# Shaping a minibinder against a putative pterin-4-alpha-carbinolamine dehydratase

Target sequence: MRYTPLDDEAARALPQLADWNIGDGSISREFQLRSFAVIADFVRDVISASDRLDHHPDIDIRYPNRVFIRVTTHAVGGLSTHDVELATEIDSISRRV

Starting binder, 91 residues: MDEEEKKKVAEAFLKALEEEAEKNPKLKEKLKGFKIKPQIVEFNDLPDALIVRLKKGGNSFVFVHQFQESLEESVKELKKEFKKFLKKIAQ

In silico complex, binder last:
């Protein structure tokens, strides 16, 4: 799957990334979940989606109920269309858990 | 939306920018020397996007429009987005 590069300014204008922090060629978001136990469900589903999309984030689990996620595309030295698609899927997962 | 309709949306942006520059001497002077590069970016599971880059040396502006279901709806949304973009350039 080919990575189409996106500069940070273009990424900021995409509505899919409205809730994400964008800078220095990466996007990030902190998710506050209902409980510590729900984190297991969220992270499992994020990992599953990442494998399906063949694009993987950094995932930091923070007690009591927060998960910090960062996405970038090393192959292009910044952001790509794949970061937007993964972020969109992660947002969808967060609403289902 | 097919490729010909997406090109018409890109053309609508370029026409709007030209028309606004003709009405507004400050805008016309500010845009002088900018190279304008439209690009259609494709996504697998999201709407494709029009990205228009305006560049002059170290100065740049970026306009983004995500294609709607129809040409008419895209042009309608583009007009709203364009007004916001003009305010950004004017600063």
């Amino acid at each position: 799957m080919r990575y189409t590069p996106l500069d940070d300014e273009a990424a900021r204008a995409l509505p899919q990334l409205a809730d994400w922090n964008i800078g220095d060629g990466s996007i990030s978001r902190e998710f506050q979940l209902r409980s510590f136990a729900v984190i297991a469900d969220f992270v499992r589903d994020v990992i599953s989606a990442s494998d399906r999309l063949d694009h993987h984030p950094d995932i930091d689990i923070r007690y009591p109920n927060r998960v910090f996620i960062r996405v970038t595309t090393h192959a292009v030295g910044g952001l790509s269309t794949h970061d937007v698609e993964l972020a969109t899927e992660i947002d969808s997962i967060s609403r289902r858990v | 939306m097919d490729e010909e309709e997406k090109k018409k949306v890109a053309e609508a942006f370029l026409k709007a920018l030209e028309e606004e520059a003709e009405k507004n001497p400050k805008l016309k002077e500010k845009l002088k020397g900018f190279k304008i590069k439209p690009q259609i970016v494709e996504f697998n599971d999201l709407p494709d996007a029009l990205i228009v880059r305006l560049k002059k040396g170290g100065n740049s502006f970026v306009f983004v429009h995500q294609f709607q279901e129809s040409l008419e709806e895209s042009v309608k949304e583009l007009k709203k987005e364009f007004k916001k973009f003009l305010k950004k350039i004017a600063q």

The target is a putative pterin-4-alpha-carbinolamine dehydratase from an Actinomycetota bacterium, or possibly one domain of it. Every structure and binding effect described here is predicted by computation, not measured.

The site joins two stretches of the target. Along one, the binder's strands set Ile51, Val62 and Val64 against a patch formed by target Glu9, Ala10, Ala13 and Leu14, while Arg53 pairs with target Asp7 and Gln66 meets target Pro15 and Gln16. Along the other, the binder loop from Phe43 to Leu46 covers target Thr81, Val84, Glu85 and Thr88.

Each step alters the template, meaning the best design so far. Residues belong to the binder unless marked as the target's.

## The loop beside target Glu85

Step 1, p.Glu42Pro/p.Asn44Asp/p.Asp45Asn/p.Val64Ala, is expected to help and becomes the template. Positions 44 and 45 keep their backbone hydrogen bonds to target Glu85, and Asn45 adds packing and further hydrogen bonding there. Asp44 bonds to target His82, though its charge sits close to the glutamate's, and Ala64 retains target Ala13 while losing target Leu14. A neutral amide at 45 may suit its acidic neighbour, but no substitution can be credited alone.

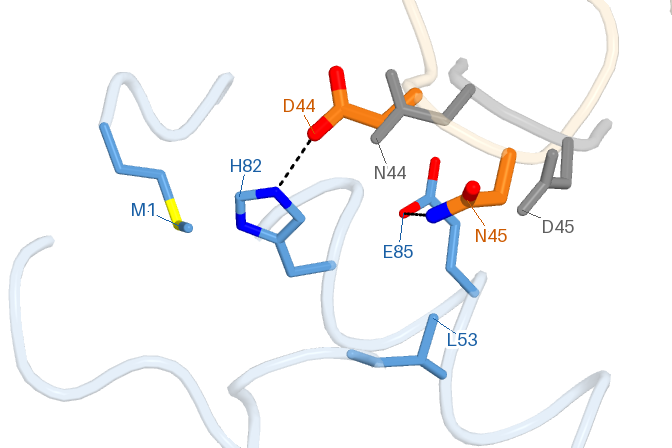
The substitutions p.Asn44Asp/p.Asp45Asn, with old side chains in gray, new ones in orange, and target residues including His82 and Glu85 in blue. Here and below, any dashes link polar atoms that lie close in one sampled model; a bond that most other predictions lack is treated as absent in the text.

In step 2, p.Pro42Gln/p.Asp44Glu leaves predicted binding about the same, so the template stays. Gln42 only grazes target Thr4 and Thr81, as proline does. Glu44 loses the bond to target His82 but keeps the backbone bond to target Glu85, suggesting that the histidine contact is dispensable.

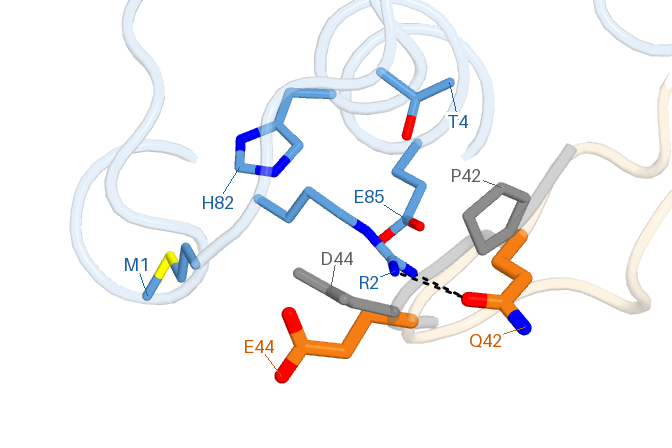
A view of p.Pro42Gln/p.Asp44Glu with target Thr4, His82 and Glu85.

## The strands and the adjoining loop

With p.Gln39Glu/p.Ala49Ser, step 3 is more likely to bind, by the model, and both substitutions are kept. Where Ala49 hardly reaches target Leu14, Ser49 hydrogen-bonds to target Gln16, and Gln66 switches from bonding with that residue to packing against it. Position 39 has no lasting contact either way, so the new hydroxyl is the likelier cause, though it is not tested alone.

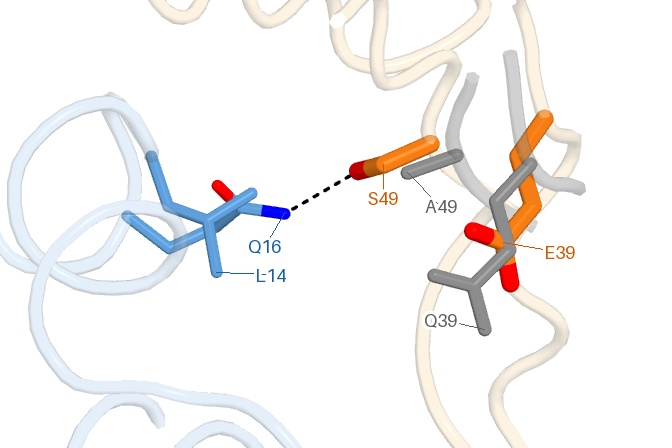
The substitutions p.Gln39Glu/p.Ala49Ser, drawn with target Leu14 and Gln16.

Step 4, p.Val41Ala/p.Phe43His/p.Arg53Lys/p.Phe61Ile, is expected to hurt greatly, and the variant cannot be placed reliably on the target. In the template, Phe43 rests on target Thr81, Val84 and Glu85, and Arg53 forms a salt bridge with target Asp7, while Val41 and Phe61 are peripheral. A smaller, more polar ring at 43 is one plausible cause.

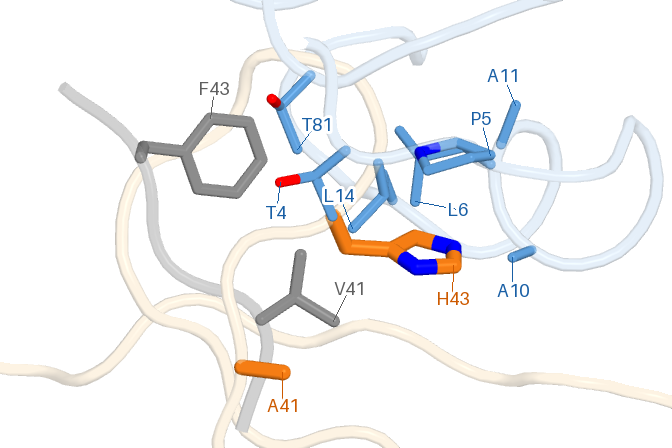
The variant laid onto the template's pose, showing p.Val41Ala/p.Phe43His with target Leu6, Leu14 and Thr81.

Step 5 brings p.Asn45Lys/p.Ser49Leu/p.Phe61Lys/p.Ala64Asp and is far less likely to bind, by the model. No dependable pose emerges, so only the old contacts offer clues. Leucine cannot reproduce the serine's bond to target Gln16, and Asp64 would bring a charge against nonpolar target Ala13 and Leu14, where shedding water is probably costly.

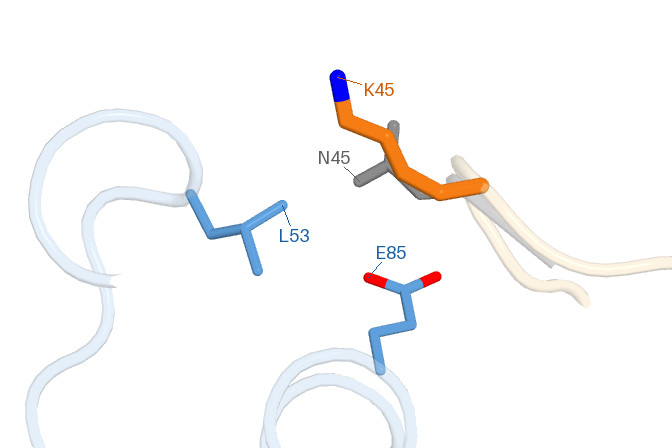
A close-up of p.Asn45Lys with target Leu53 and Glu85.

For step 6, p.Pro42Ile/p.Phe43Val/p.Asp44Tyr/p.Phe61Gln is expected to hurt badly. The binder's placement is again uncertain. Valine may be too short to cover the surface under Phe43, and replacing Pro42 and Asp44 could reshape the loop that holds target Glu85.

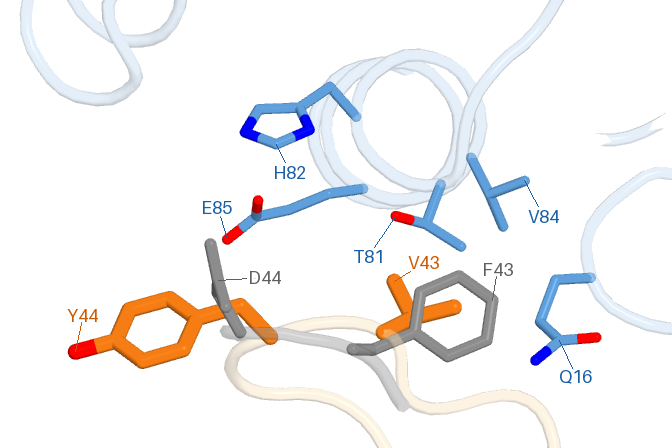
The substitutions p.Phe43Val/p.Asp44Tyr beside target Thr81, His82, Val84 and Glu85.

In step 7, p.Glu3Leu/p.Ala64Gly is expected to help, and the pair joins the template. Position 3 makes no sustained contact. Ala64, which in the outgoing template packs against target Ala13 and Leu14, gives way to a glycine that just brushes target Ala13 and Pro15. Elsewhere, Ile51 regains the packing on target Ala10 lost in step 1, and Asp44 forms a salt bridge with target Arg2. Removing the methyl group may let the sheet settle better, although a contribution from Leu3 cannot be excluded.

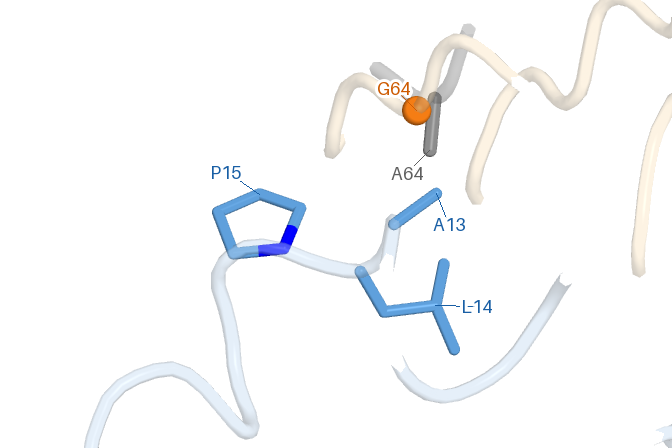
A view of p.Ala64Gly with target Ala13, Leu14 and Pro15.

By the model, p.Asn24Ile/p.Lys37Thr/p.Gln66Val/p.Glu81Asp makes step 8 less likely to bind. Val66 keeps the packing against target Gln16 and adds target Pro15, while position 81 loses its faint touch on that proline. Positions 24 and 37 stay off the interface. The salt bridge to target Arg2 disappears, but these contacts do not clearly explain the decline.

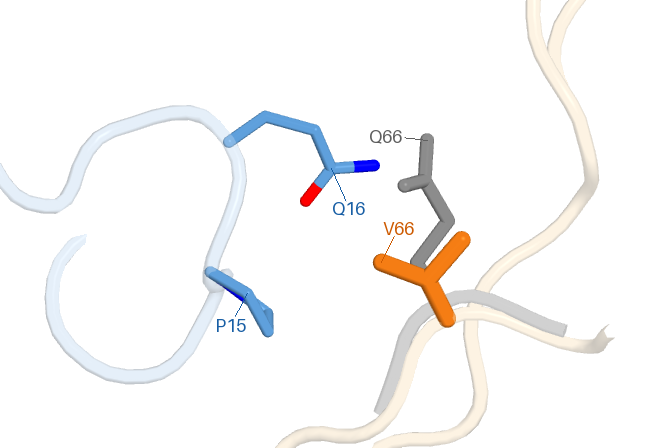
The substitution p.Gln66Val beside target Pro15 and Gln16.

## The surface around target Val84

Step 9, p.Leu46Gln/p.Ile51Phe, is expected to hurt severely and yields no trustworthy pose. In the template, Leu46 lies against target Val84, Glu85 and Thr88, and Ile51 against target Ala10 and Leu14. A polar amide at the first position and a bulky ring at the second could disturb both halves of the site.

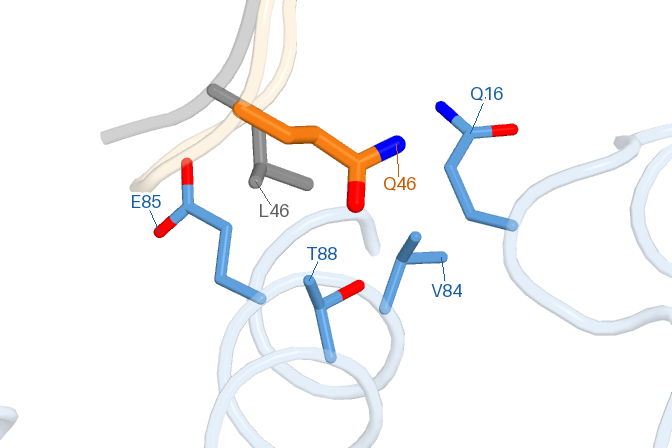
The variant overlaid on the template's pose, showing p.Leu46Gln with target Val84, Glu85 and Thr88.

After p.Phe43Tyr/p.Phe61Tyr/p.Phe63Ile/p.Glu81Lys in step 10, the design is much less likely to bind, by the model. Tyr43 keeps the phenylalanine's partners, positions 61 and 63 remain marginal, and Lys81 has no stable contact. However, Asn45 retains only its backbone bond to target Glu85, and the bridge to target Arg2 goes. The added hydroxyl at 43 may nudge the loop, or the other substitutions may unsettle the binder's fold.

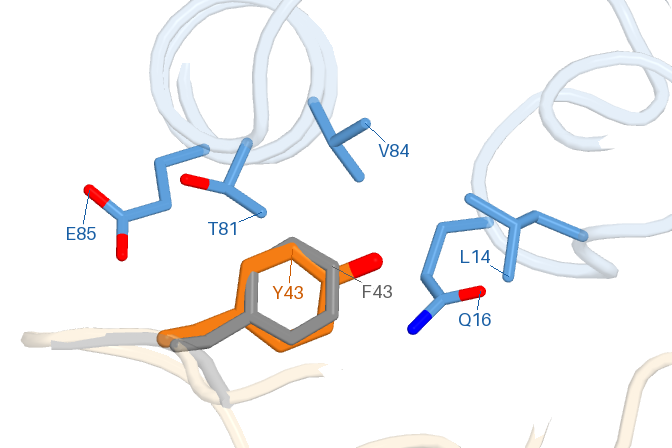
A close-up of p.Phe43Tyr with target Thr81, Val84 and Glu85.

Step 11, p.Asn45Val/p.Glu81Gln, is expected to make little difference and is not carried forward. Val45 gives up the amide's hydrogen bond but keeps the backbone bond and packing with target Glu85, and also reaches target Leu53. Position 81 still skims target Pro15. The bridge to target Arg2 is lost here too, which cautions against blaming other declines on that loss alone.

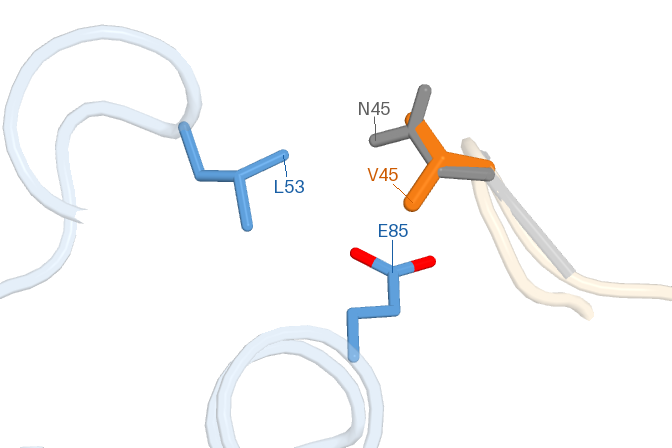
The substitution p.Asn45Val with target Leu53 and Glu85.

In step 12, p.Pro42Ile/p.Leu46Tyr/p.Ile51Val/p.Ser60Val makes binding far less likely, by the model. Tyr46 keeps only target Thr88 among the leucine's partners, and Val51 scarcely reaches target Ala10 and Leu14. Val60 replaces the serine's hydrogen bond to target Glu9 with packing, while position 42 stays peripheral. Poorer fit across both stretches probably adds up.

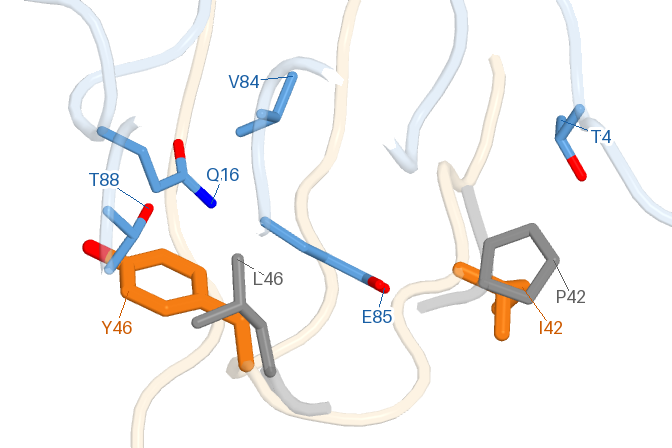
A view of p.Pro42Ile/p.Leu46Tyr with target Thr4, Val84, Glu85 and Thr88.

The pair in step 13, p.Phe43Leu/p.Gly64Asp, is expected to hurt greatly, leaving no reliable complex. Leucine is hydrophobic but lacks the broad face that Phe43 lays on the target, and aspartate adds bulk and charge beside target Ala13. Either could be responsible.

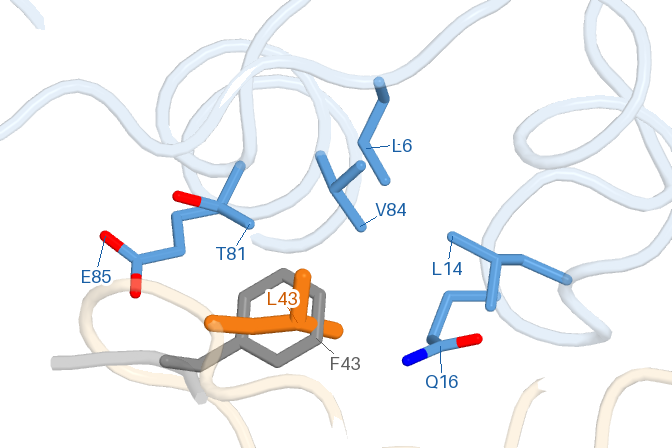
The variant placed on the template's pose, showing p.Phe43Leu with target Thr81, Val84 and Glu85.

Step 14, p.Val41Thr/p.Leu46Asn, is much less likely to bind, by the model. The pose shifts, with Asn46 meeting target Ala75 instead of target Val84, Glu85 and Thr88. Thr41 loses the valine's light contacts, and Asn45 loses part of its hold on target Glu85. Together with steps 9 and 12, this suggests that both the shape and the nonpolar character of Leu46 matter.

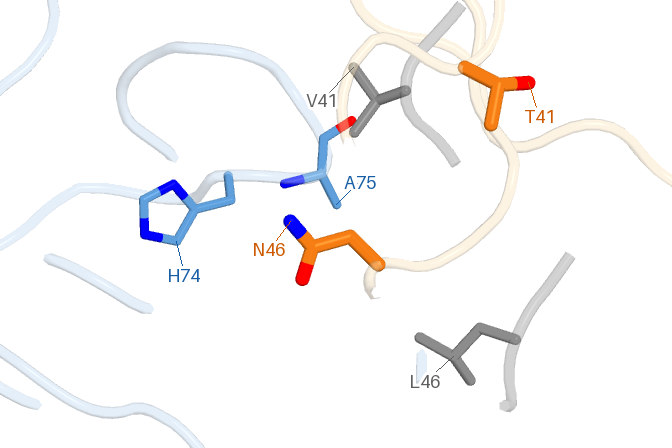
The template laid onto the new pose, showing p.Val41Thr/p.Leu46Asn with target His74 and Ala75.

## Target Ala10, Leu14 and their surroundings

In step 15, p.Ile51Val/p.Phe63Lys is expected to hurt. One carbon shorter than isoleucine, Val51 only grazes target Ala10 and Leu14. Arg53 gains a salt bridge to target Glu9, but the loop loses its bridge to target Arg2 and some packing on target Glu85. Looser packing at 51 is a reasonable explanation, although Lys63, still marginal to the interface, might affect the fold.

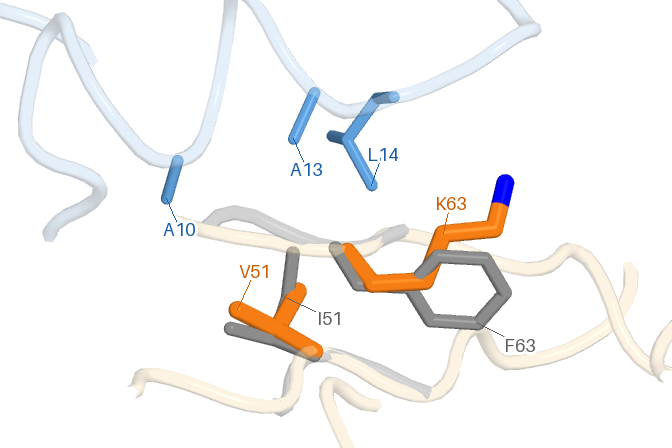
The substitutions p.Ile51Val/p.Phe63Lys with target Ala10, Ala13 and Leu14.

With p.Pro42Tyr/p.Asn45Phe/p.Ser49Tyr/p.Ser60Lys, step 16 is far less likely to bind, by the model. The larger side chains do find partners: Phe45 lies on target Leu53 and Glu85, Tyr49 on target Leu14 and Pro15, and Lys60 on target Glu9. Yet the serines' hydrogen bonds vanish, Ile51 loses target Leu14, and Gln66 loses target Gln16. The added bulk seems to displace better-fitting contacts.

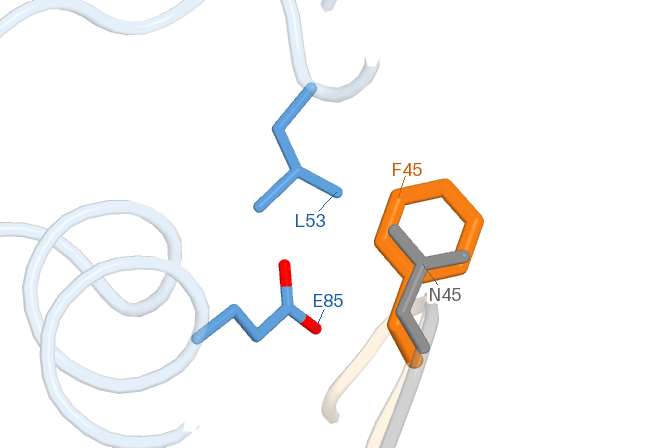
A close-up of p.Asn45Phe with target Leu53 and Glu85.

Step 17, p.Phe43Tyr/p.Asp44Phe/p.Ile51Asp/p.Phe63Asn, is expected to hurt severely, and its pose is unresolved. Asp51 would press a charge onto nonpolar target Ala10 and Leu14, Phe44 cannot form a salt bridge with target Arg2, and positions 43 and 63 change together as in step 10. Their separate effects cannot be told apart.

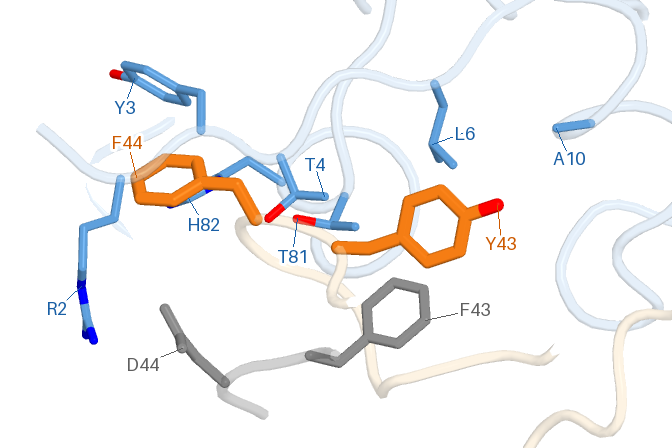
The variant superimposed on the template's pose, showing p.Phe43Tyr/p.Asp44Phe with target Arg2, Thr81 and His82.

## The whole interface

The best design is the template from step 7: MDLEEKKKVAEAFLKALEEEAEKNPKLKEKLKGFKIKPEIVPFDNLPDSLIVRLKKGGNSFVFGHQFQESLEESVKELKKEFKKFLKKIAQ

It carries p.Glu3Leu/p.Gln39Glu/p.Glu42Pro/p.Asn44Asp/p.Asp45Asn/p.Ala49Ser/p.Val64Gly. By the model, it is far more likely to bind than the starting design, and its interface is predicted with confidence.

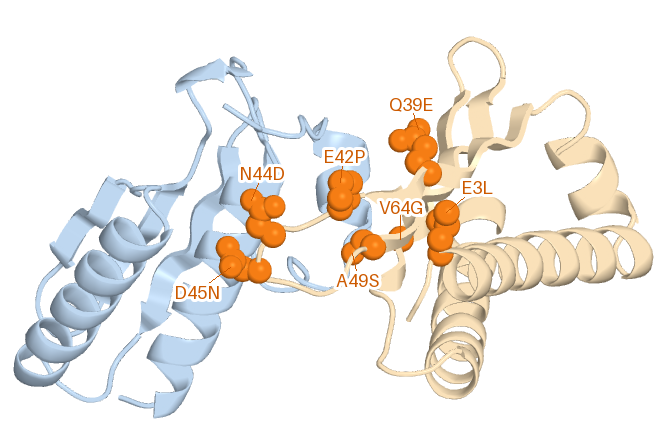
The whole final complex, with the target in pale blue, the binder in pale orange, and side chains that differ from the start as orange spheres.

The predictions favor closely fitted hydrophobic side chains at the centre: Phe43 on target Thr81, Val84 and Glu85, Leu46 on target Val84, Glu85 and Thr88, and Ile51 on target Ala10 and Leu14. Val62 and Gln66 extend the packing, and position 64 fares best when very small. Because substitutions always come in groups, these preferences are inferences.

Around that centre, the favored design holds target Glu85 through the backbone of positions 44 and 45, with aspartate or glutamate tolerated at 44 and asparagine or valine at 45. Small hydroxyl side chains at 49 and 60 bond to target Gln16 and Glu9, and Arg53 pairs with target Asp7. The predictions argue against resizing or adding polarity at 43, 46 and 51, placing aspartate at 64, putting bulkier residues at 49 and 60, and replacing Phe61 or Phe63 merely because they make little contact with the target.